The target is bacterial translation initiation factor IF-3: MRRNTKDTQRVNEAIRANVVRVIKSDGDQAGIMNVREALSLAAEEGLDLVEIAPNSDPPVCKIMNFGKYKFQQSKKAKDAKVKQKHVQVKEVKFRPRIDEHDFQTKVRHIRKFIGQGDKVRVFVHFRGREMAHRELGARLLGRVLEETQDIIQVEKHPSMEGNQMAMIVVGQEALTKGKAPKGKADEKSREVSDQPGK

The starting binder is a nanobody (VHH): EVQLLESGGGEVQPGGSLRLSCAASGFTFSNYFMSWYRQAPGKQREWVSTINSRGFIAYAESVKGRFTISRDNAKNTLYLQMSSLRAEDTAVYYCAAEYPKGPLFSPPDYWGQGTLVTVKP

The predicted pose of the binder on its target:
């Protein structure tokens, strides 16, 4: 990944054009010059010469801190990927008369889905005469919560929805405590809104 | 010795309210699922509501929206707030306790003696 980023943009001595249009670090144009002069200007500021528009004639280069630029681009890509990752709602179905082995298997599925960051709709499906035994659904869902209390919380409390008793569970909010980055390298940089998605 | 002692039953007019209590002793109350059941004269005992050890709540359809179950683990007490009472709510109401790690289909482990609720026609 880091190698691909460097390979896609030419920086400093990797710039192949002999003449370039230069944009200074403040955004003002320094004009068209040979690449050696442009490199000297970047070096005088302790910065890099980065080819930002290679298909222009002459190519356009900007004097900037390339390491900071690539870090910000990588962060934007990671933040966009996180925001684009849709929380899926998985379903786990129980029957009122489930045996212990199958119960434990379904609890394992719930744990797996929660570990993946998904929500889980956990429900008990009643058929015909089973509707007379809705207390079994309450007991089953209660036991699911008891056996998963270390990793889940209830988002939607159990209720009857037609012939199903259903609840929605999510992972505990421990996920958000580790996203308060303390990047000393960014203390003087422009602020970045780092609000994780809900 | 395990004891579940219901109280708060009585006579009430239709549309009235009552609050039932169930005082528990002899077991670790906070670890148990707690339930209300009721039995009308000549009928089988029917489930009313359950509140688990973590506060998960479920209601029978016939009482949803009218009854509210709650528990106070510090006082070892289960409650049922009943409102909008109807003649068909007339029954003996029982408190029940179930250990959640027991067999999946076993009946509740402990039962109270019941408290009578009468809704006058």
């Amino acid at each position: 990944m880091r190698r691909n980023t460097k390979d896609t943009q030419r920086v400093n001595e990797a710039i192949r054009a002999n003449v370039v249009r230069v944009i200074k670090s403040d955004g003002d144009q320094a004009g068209i010059m040979n690449v050696r002069e442009a490199l000297s200007l970047a070096a005088e500021e302790g910065l890099d010469l980065v080819e930002i528009a290679p298909n222009s004639d002459p190519p356009v280069c900007k004097i900037m801190n390339f390491g900071k630029y690539k870090f910000q681009q990588s962060k934007k890509a990671k933040d966009a990927k996180v925001k684009q990752k849709h929380v899926q709602v998985k379903e786990v179905k129980f029957r009122p008369r489930i045996d212990e082995h199958d119960f434990q298997t379904k609890v394992r599925h719930i744990r797996k889905f929660i570990g993946q960051g998904d929500k889980v709709r956990v429900f008990v499906h009643f058929r015909g005469r089973e509707m007379a035994h809705r207390e079994l659904g309450a007991r089953l869902l209660g036991r699911v919560l008891e056996e998963t209390q270390d990793i889940i919380q209830v988002e939607k409390h159990p209720s009857m929805e037609g012939n199903q008793m259903a609840m929605i569970v999510v992972g505990q909010e421990a996920l958000t405590k580790g996203k308060a980055p303390k990047g000393k390298a960014d203390e003087k940089s422009r602020e970045v809104s780092d609000q994780p998605g809900k | 010795e395990v004891q579940l002692l219901e109280s708060g039953g009585g006579e009430v007019q239709p549309g009235g309210s009552l609050r039932l209590s169930c005082a528990a002793s002899g077991f670790t109350f906070s670890n148990y699922f707690m339930s209300w059941y009721r039995q009308a004269p000549g009928k089988q005992r029917e489930w009313v509501s359950t509140i688990n050890s973590r506060g998960f709540i479920a209601y029978a359809e016939s009482v949803k929206g009218r009854f509210t179950i709650s528990r106070d683990n510090a006082k070892n007490t289960l409650y049922l707030q009943m409102s909008s009472l109807r003649a068909e709510d007339t029954a003996v109401y029982y408190c029940a306790a179930e250990y959640p790690k027991g067999p999946l289909f076993s009946p509740p482990d402990y039962w109270g003696q019941g408290t009578l609720v009468t809704v006058k026609p």

The site centres on a target helix running through R134 to E146, flanked by a loop around I98 and a stretch around P158. The binder's W47, F33 and F56 lie against the helix, while L104 and F105 in CDR3 reach the loop. Numbering is sequential along each chain and follows no antibody scheme.

All structures here are computed models, and every binding outcome is a prediction drawn from them. Each candidate is built from and compared with the reference, the best design so far.

We begin with G102→W. Predicted binding to the target is diminished by it. In the reference, this CDR3 glycine hydrogen-bonds through its backbone to target R143. The candidate has no reliable modelled placement, so we can only infer that the large ring is hard to accommodate in this setting. The reference stays.

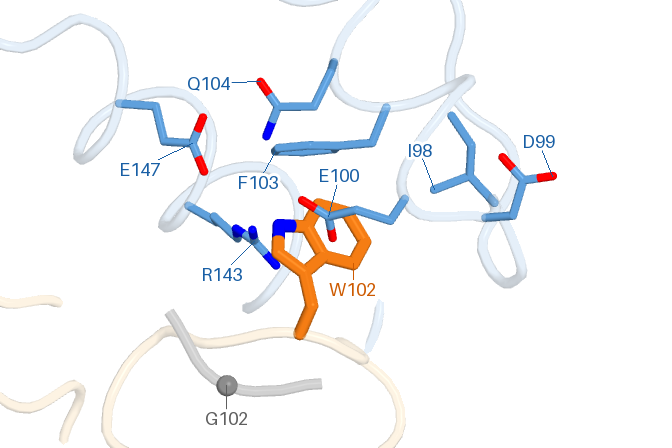
G102→W laid onto the earlier pose near target F103 and R143, with the old residue gray, the new side chain orange and target residues blue. The close-ups each come from a single predicted structure, whose polar contacts are dashed; the text follows the consensus of the predictions, so the two can differ.

Carrying F33→L and R54→K, the binder is expected to attach far less firmly. F33 in CDR1 rests against target R139, G142 and R143, and R54 in CDR2 meets target Q149. Leucine offers less flat surface than phenylalanine, and lysine keeps the charge but lacks arginine's broad tip. With no dependable pose, either could be responsible, and neither is kept.

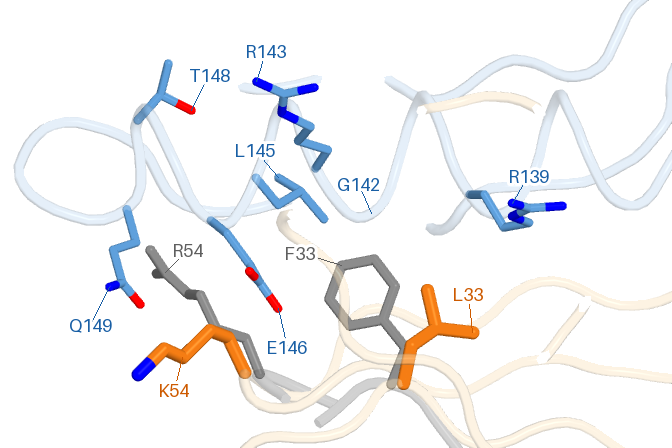
F33→L and R54→K with target R139, G142, R143 and Q149.

Bearing E98→W and L104→D, the binder is predicted to bind much less strongly. E98 forms a salt bridge with target R139, and L104 nestles against target I98, F103 and R143. Aspartate would bring a charge to this largely nonpolar patch, close to the target's acidic D99 and E100. That is a plausible cost, but the pose is uncertain and the tryptophan may contribute. Both are dropped.

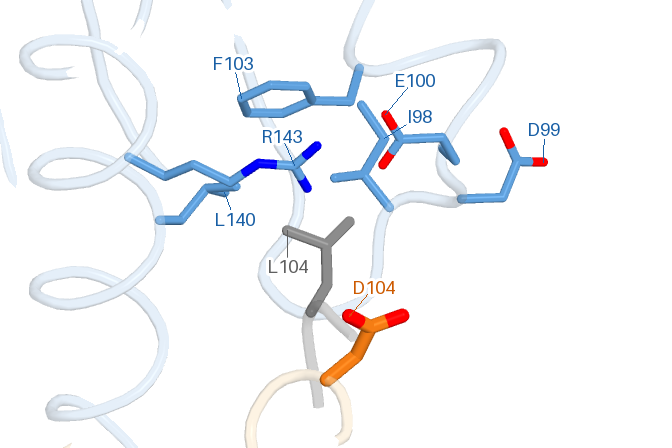
L104→D among target I98, D99, E100 and F103.

Here R54→K and P107→M are examined. Computed binding is greatly diminished, so the reference stands. R54 leans on target Q149, whereas P107 only grazes target R139 and may matter more for shaping CDR3. R54→K has now appeared in two large losses, which casts suspicion on it, but neither candidate isolates it or yields a trustworthy pose.

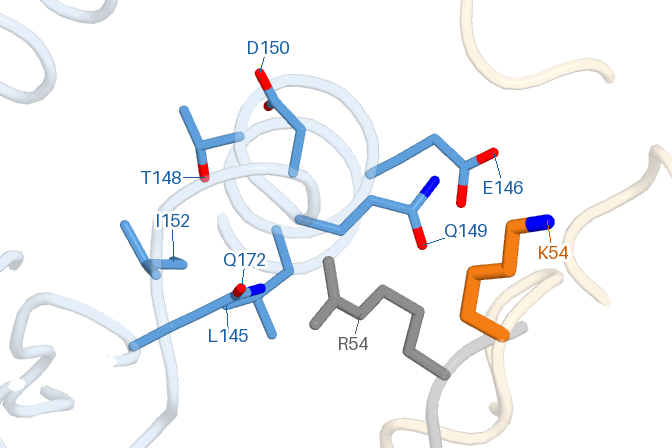
R54→K near target L145, E146 and Q149.

Carrying F33→L, F56→M, E98→Q and F105→D, the binder is modelled as attaching less firmly. The set removes a charge facing target R139 and three aromatic rings, including F56 over target A138, L141, G142, L145 and P158. No clear pose emerges, and the loss cannot be divided among the mutations. None is kept.

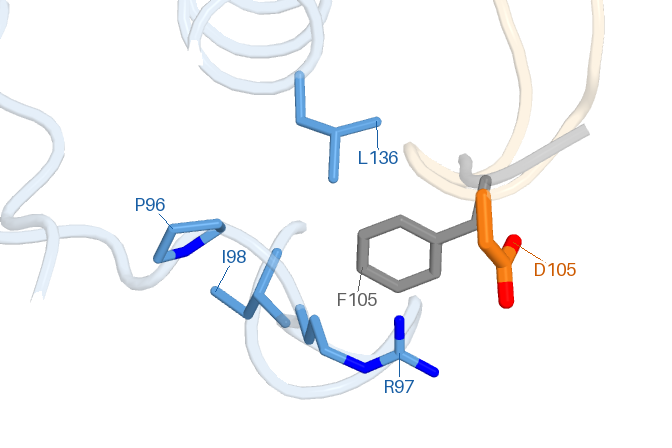
F105→D laid onto the earlier pose beside target P96, R97, I98 and L136.

Bearing F33→W and I57→L, the binder binds with about unchanged predicted strength. The pose shifts, yet W33 covers target R139, G142 and R143 as phenylalanine does. Position 57 goes from no steady contact to brushing target P158, and binder L104 picks up target L140. Position 33 appears to have room for a larger ring, but without a gain the reference stays.

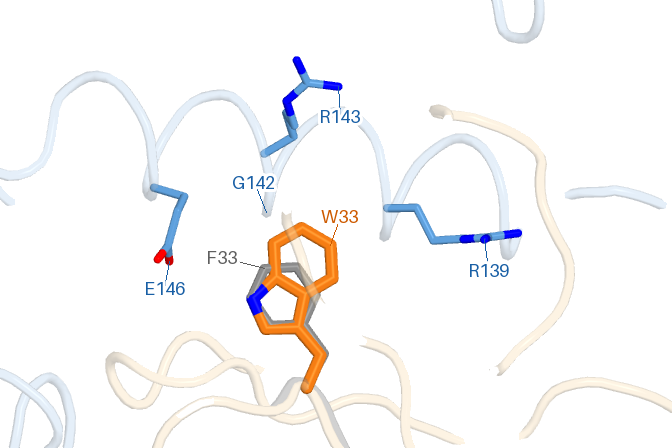
F33→W against target R139, G142 and R143, with the old binder laid onto the new pose.

Here S53→N, I57→V, G102→D and S106→Q are examined. Predicted binding is sharply diminished. In the reference, S53 hydrogen-bonds to target E146, and the backbones of G102 and S106 bond to target R143 and R139 respectively. Changing these small residues together may disturb that geometry, though the candidate cannot be placed well enough to tell. It is set aside.

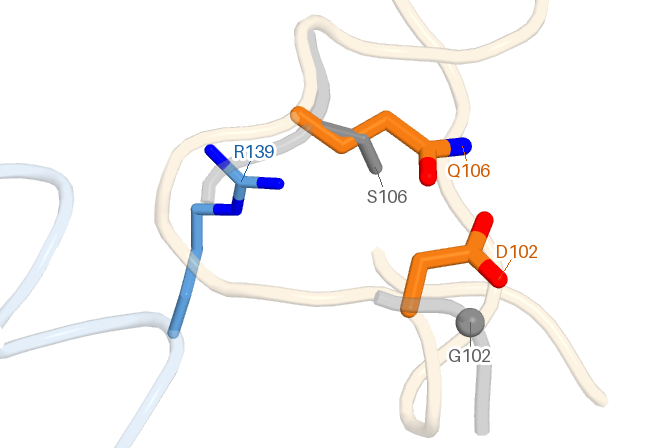
G102→D and S106→Q laid onto the earlier pose, with target R139.

Carrying F105→N, the binder is expected to attach more firmly. F105 presses against target P96, R97, I98 and L136, whereas asparagine only skims the first three and R139. Meanwhile binder L104 gains contact with target E100. The smaller residue may let CDR3 settle differently, but the contacts do not fully explain the gain. This candidate becomes the reference.

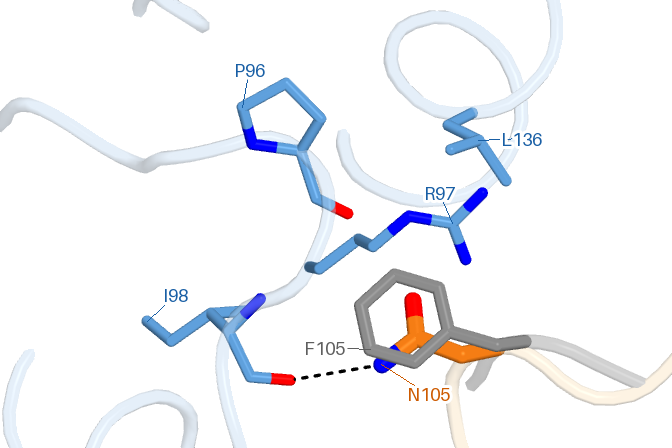
F105→N beside target P96, R97, I98 and L136.

Bearing F56→Y, the binder is predicted to bind less strongly. The ring keeps target L145 but trades A138, L141, G142 and P158 for V154 and H157. The added hydroxyl probably fits poorly in the nonpolar patch and displaces the ring. The reference keeps F56.

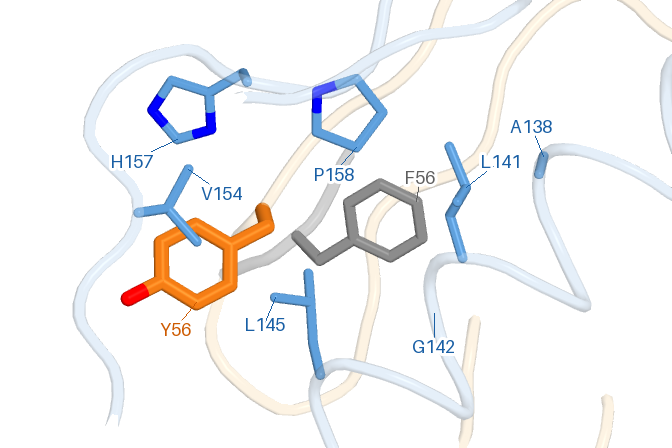
F56→Y with target A138, L141, L145, V154, H157 and P158.

Here S53→G, F56→D, K101→R and P107→N are examined. Modelled binding is greatly diminished, and no convincing pose remains. S53, K101 and P107 touch the target only lightly in the reference, while F56 fills the patch around target L141 and L145. A carboxylate there is the likeliest cause, though it is not isolated. The reference is unchanged.

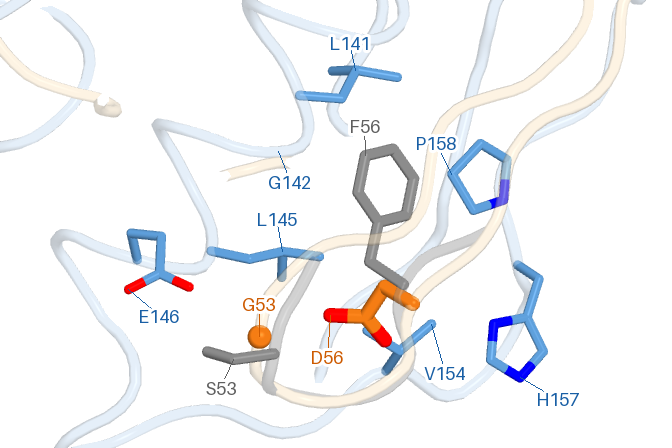
F56→D and S53→G laid onto the earlier pose near target L141, L145 and E146.

Carrying L104→S and P107→W, the binder is expected to attach far less firmly. L104 now lies against target I98, D99, E100, F103 and R143, a surface serine is probably too short to cover. Tryptophan also replaces a compact, rigid proline beside target R139. The pose is unresolved, so either explanation remains open, and both mutations are dropped.

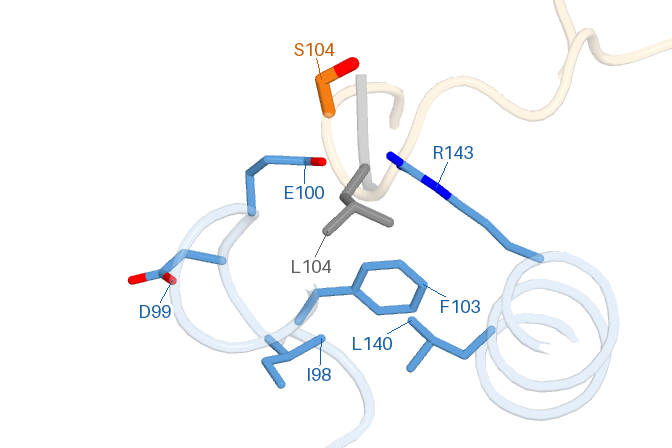
L104→S laid onto the earlier pose among target I98, E100, F103 and R143.

Bearing T50→L and G102→W, the binder is predicted to bind more strongly. T50 has no steady contact, but leucine reaches target A138 and R139. W102 gives up the backbone bond to target R143 and covers target D99, E100 and F103, taking over the latter two from binder L104. Binder P100 loses target E146, while new hydrogen bonds join binder Y37 to target R139, and binder N52 and E61 to the backbones of target G142 and M160.

Recall that G102→W alone is unfavourable in the starting design. Here it accompanies both L50 and N105, so its value may depend on context, or leucine may supply the gain. Both mutations enter the reference.

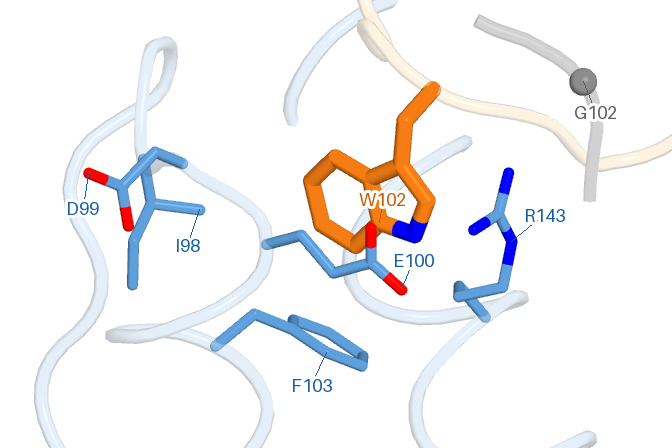
G102→W by target D99, E100 and F103, with the old binder laid onto the new pose.

Here L50→P and S106→D are examined. Computed binding is greatly diminished. D106 preserves the backbone bond to target R139, but P50 loses that arginine and scarcely reaches target A138. The pose shifts, and binder E61 and K64 lose their bonds to the backbones of target M160 and P158. Proline may distort the binder's strand, although the aspartate could share the blame. Neither is kept.

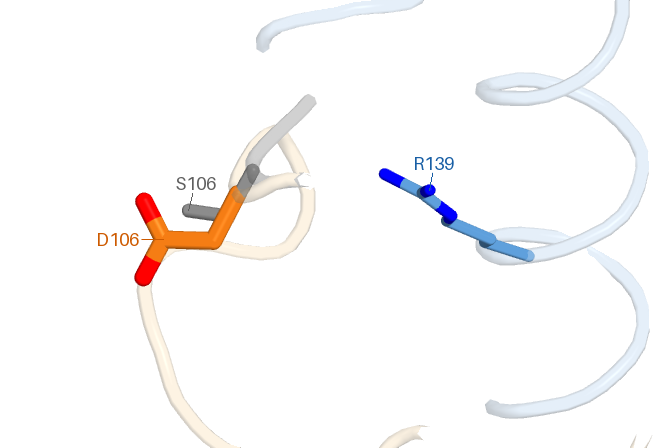
S106→D and target R139, with the old binder laid onto the new pose.

Carrying N52→T, F56→Y, A58→I and N105→F, the binder is predicted to attach far more firmly. Position 52 exchanges a bond to the backbone of target G142 for one to target E146, which also gains bonds from the backbones of binder S53 and R54. Y56 lies along target L145, E146 and Q149. I58 keeps alanine's contact with target A138 and adds P158, and the restored F105 touches target R97 as well as L136.

Earlier single comparisons favour F56 and N105, so context again seems to matter. Perhaps isoleucine covers surface that the ring at 56 vacates, while CDR2 closes around the target's glutamate. The gain belongs to the set, which becomes the reference.

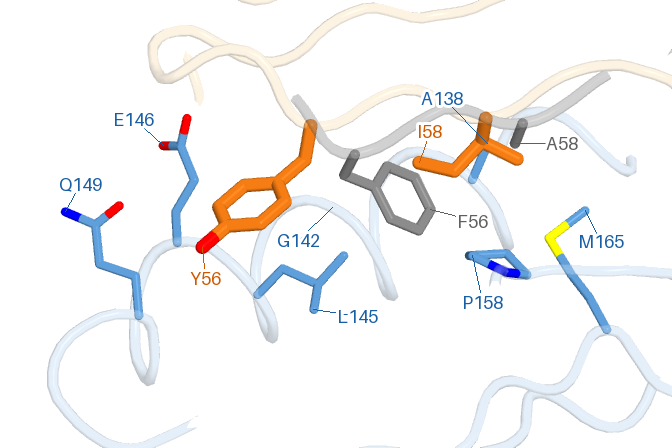
F56→Y and A58→I with target A138, L145, E146, Q149 and P158.

Bearing L50→E and W102→N, the binder is expected to bind much less strongly. E50 only grazes the helix where leucine sits snugly, and N102 loses target D99, E100 and F103, keeping a faint touch on R143. The pose shifts, and the bonds from T52 and the S53 backbone to target E146 disappear, although S53 forms another. Losing nonpolar surface at both positions probably outweighs the contacts gained. The reference holds.

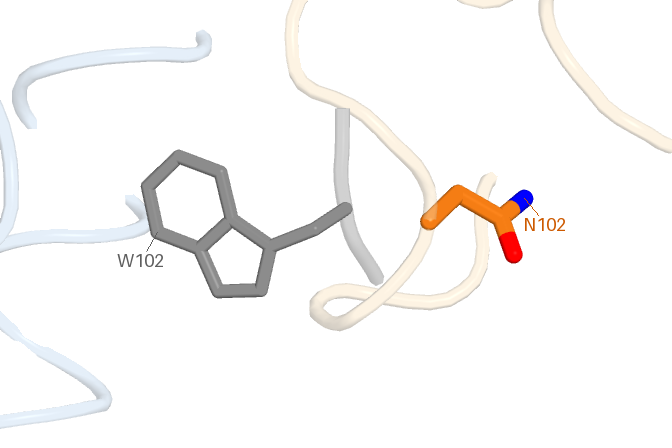
W102→N with the old binder laid onto the new pose and no target residue close enough to draw.

Here L50→H, S53→R, E98→R and P108→D are examined. Predicted binding is essentially unaffected. H50 retains contact with target A138 and R139, and R53 adds a salt bridge to target E146. R98 puts a like charge beside target R139, but D108 supplies a replacement salt bridge. Gains and losses may cancel, or each may be small. The reference stays.

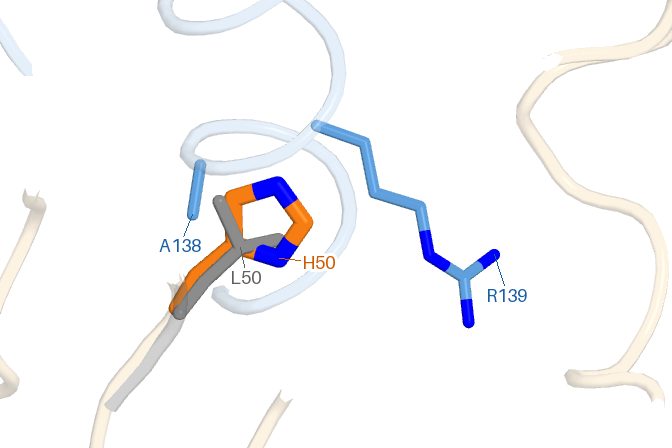
L50→H beside target A138 and R139.

Carrying L104→Q, the binder is modelled as attaching with about equal firmness. Glutamine keeps the backbone bond to target R139 and the contact with target L140, and adds a bond to the backbone of target P96. With W102 covering target F103, position 104 apparently need not be hydrophobic. The reference retains leucine.

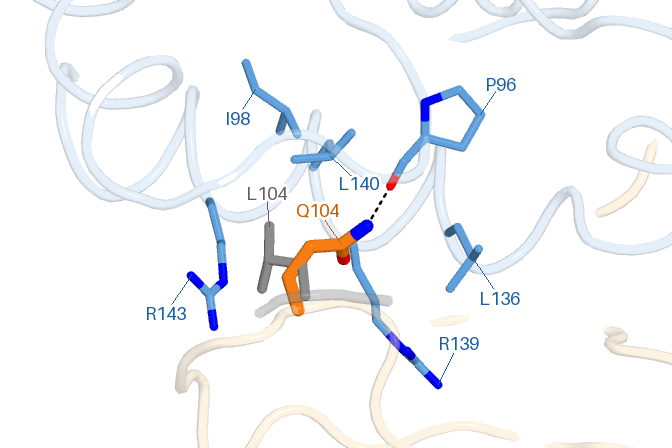
L104→Q among target P96, R139 and L140.

Bearing E98→K, the binder binds with roughly unchanged predicted strength. Lysine still lies against target R139, but a like charge replaces the salt bridge. This isolated reversal suggests that the bridge contributes little overall, as can happen when pairing charges costs them their water. The mutation is not carried forward.

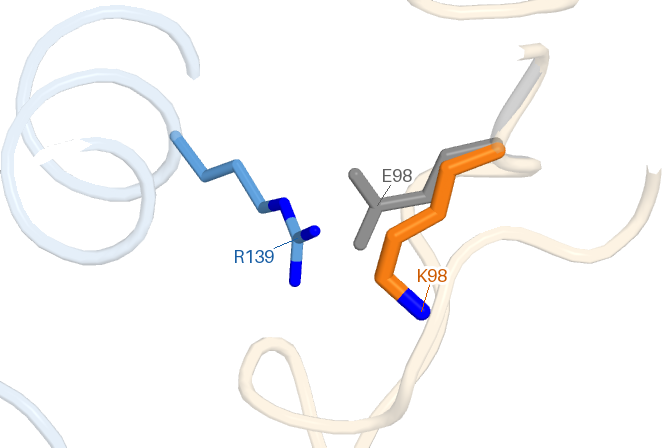
E98→K beside target R139, with the old binder laid onto the new pose.

The best design overall, predicted to bind far better than the start, carries T50→L, N52→T, F56→Y, A58→I and G102→W: EVQLLESGGGEVQPGGSLRLSCAASGFTFSNYFMSWYRQAPGKQREWVSLITSRGYIIYAESVKGRFTISRDNAKNTLYLQMSSLRAEDTAVYYCAAEYPKWPLFSPPDYWGQGTLVTVKP

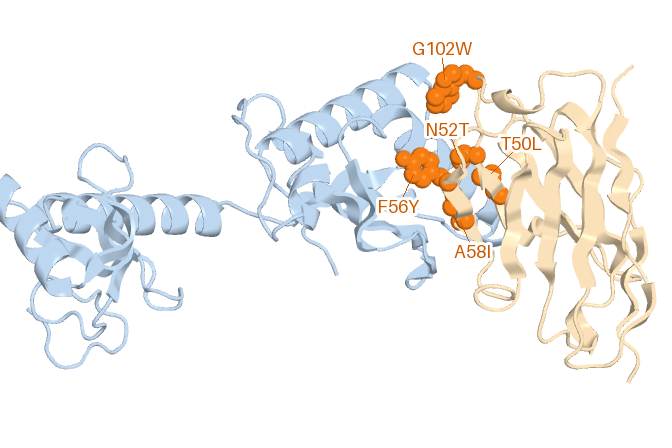
The whole final complex, with the target pale blue, the binder pale orange and side chains that differ from the start as orange spheres.

The predictions favour a binder that covers the target helix with broad side chains and hydrogen-bonds to its charged residues. That means an aromatic ring at binder position 33 over target G142 and R143, with W47, L50 and I58 gathered around target A138. Target E146 is held by binder T52 and the backbone at 53 and 54, and target R139 by binder Y37 and the backbone at 104 and 106. The charge at binder position 98 seems to matter little.

Other preferences come in combinations. Binder position 56 favours a ring against target L145, with tyrosine succeeding only alongside T52, I58 and F105. W102 covers target D99, E100 and F103 in designs with leucine or histidine at 50, but is unfavourable alone in the start. Position 104 accepts glutamine in the best design, and 105 can be asparagine or phenylalanine according to its setting.

On the evidence of grouped mutations, the predictions disfavour proline or glutamate at binder position 50, aspartate at 56, aspartate or serine at 104, aspartate or asparagine at 102, leucine at 33, lysine at 54, and replacing P107.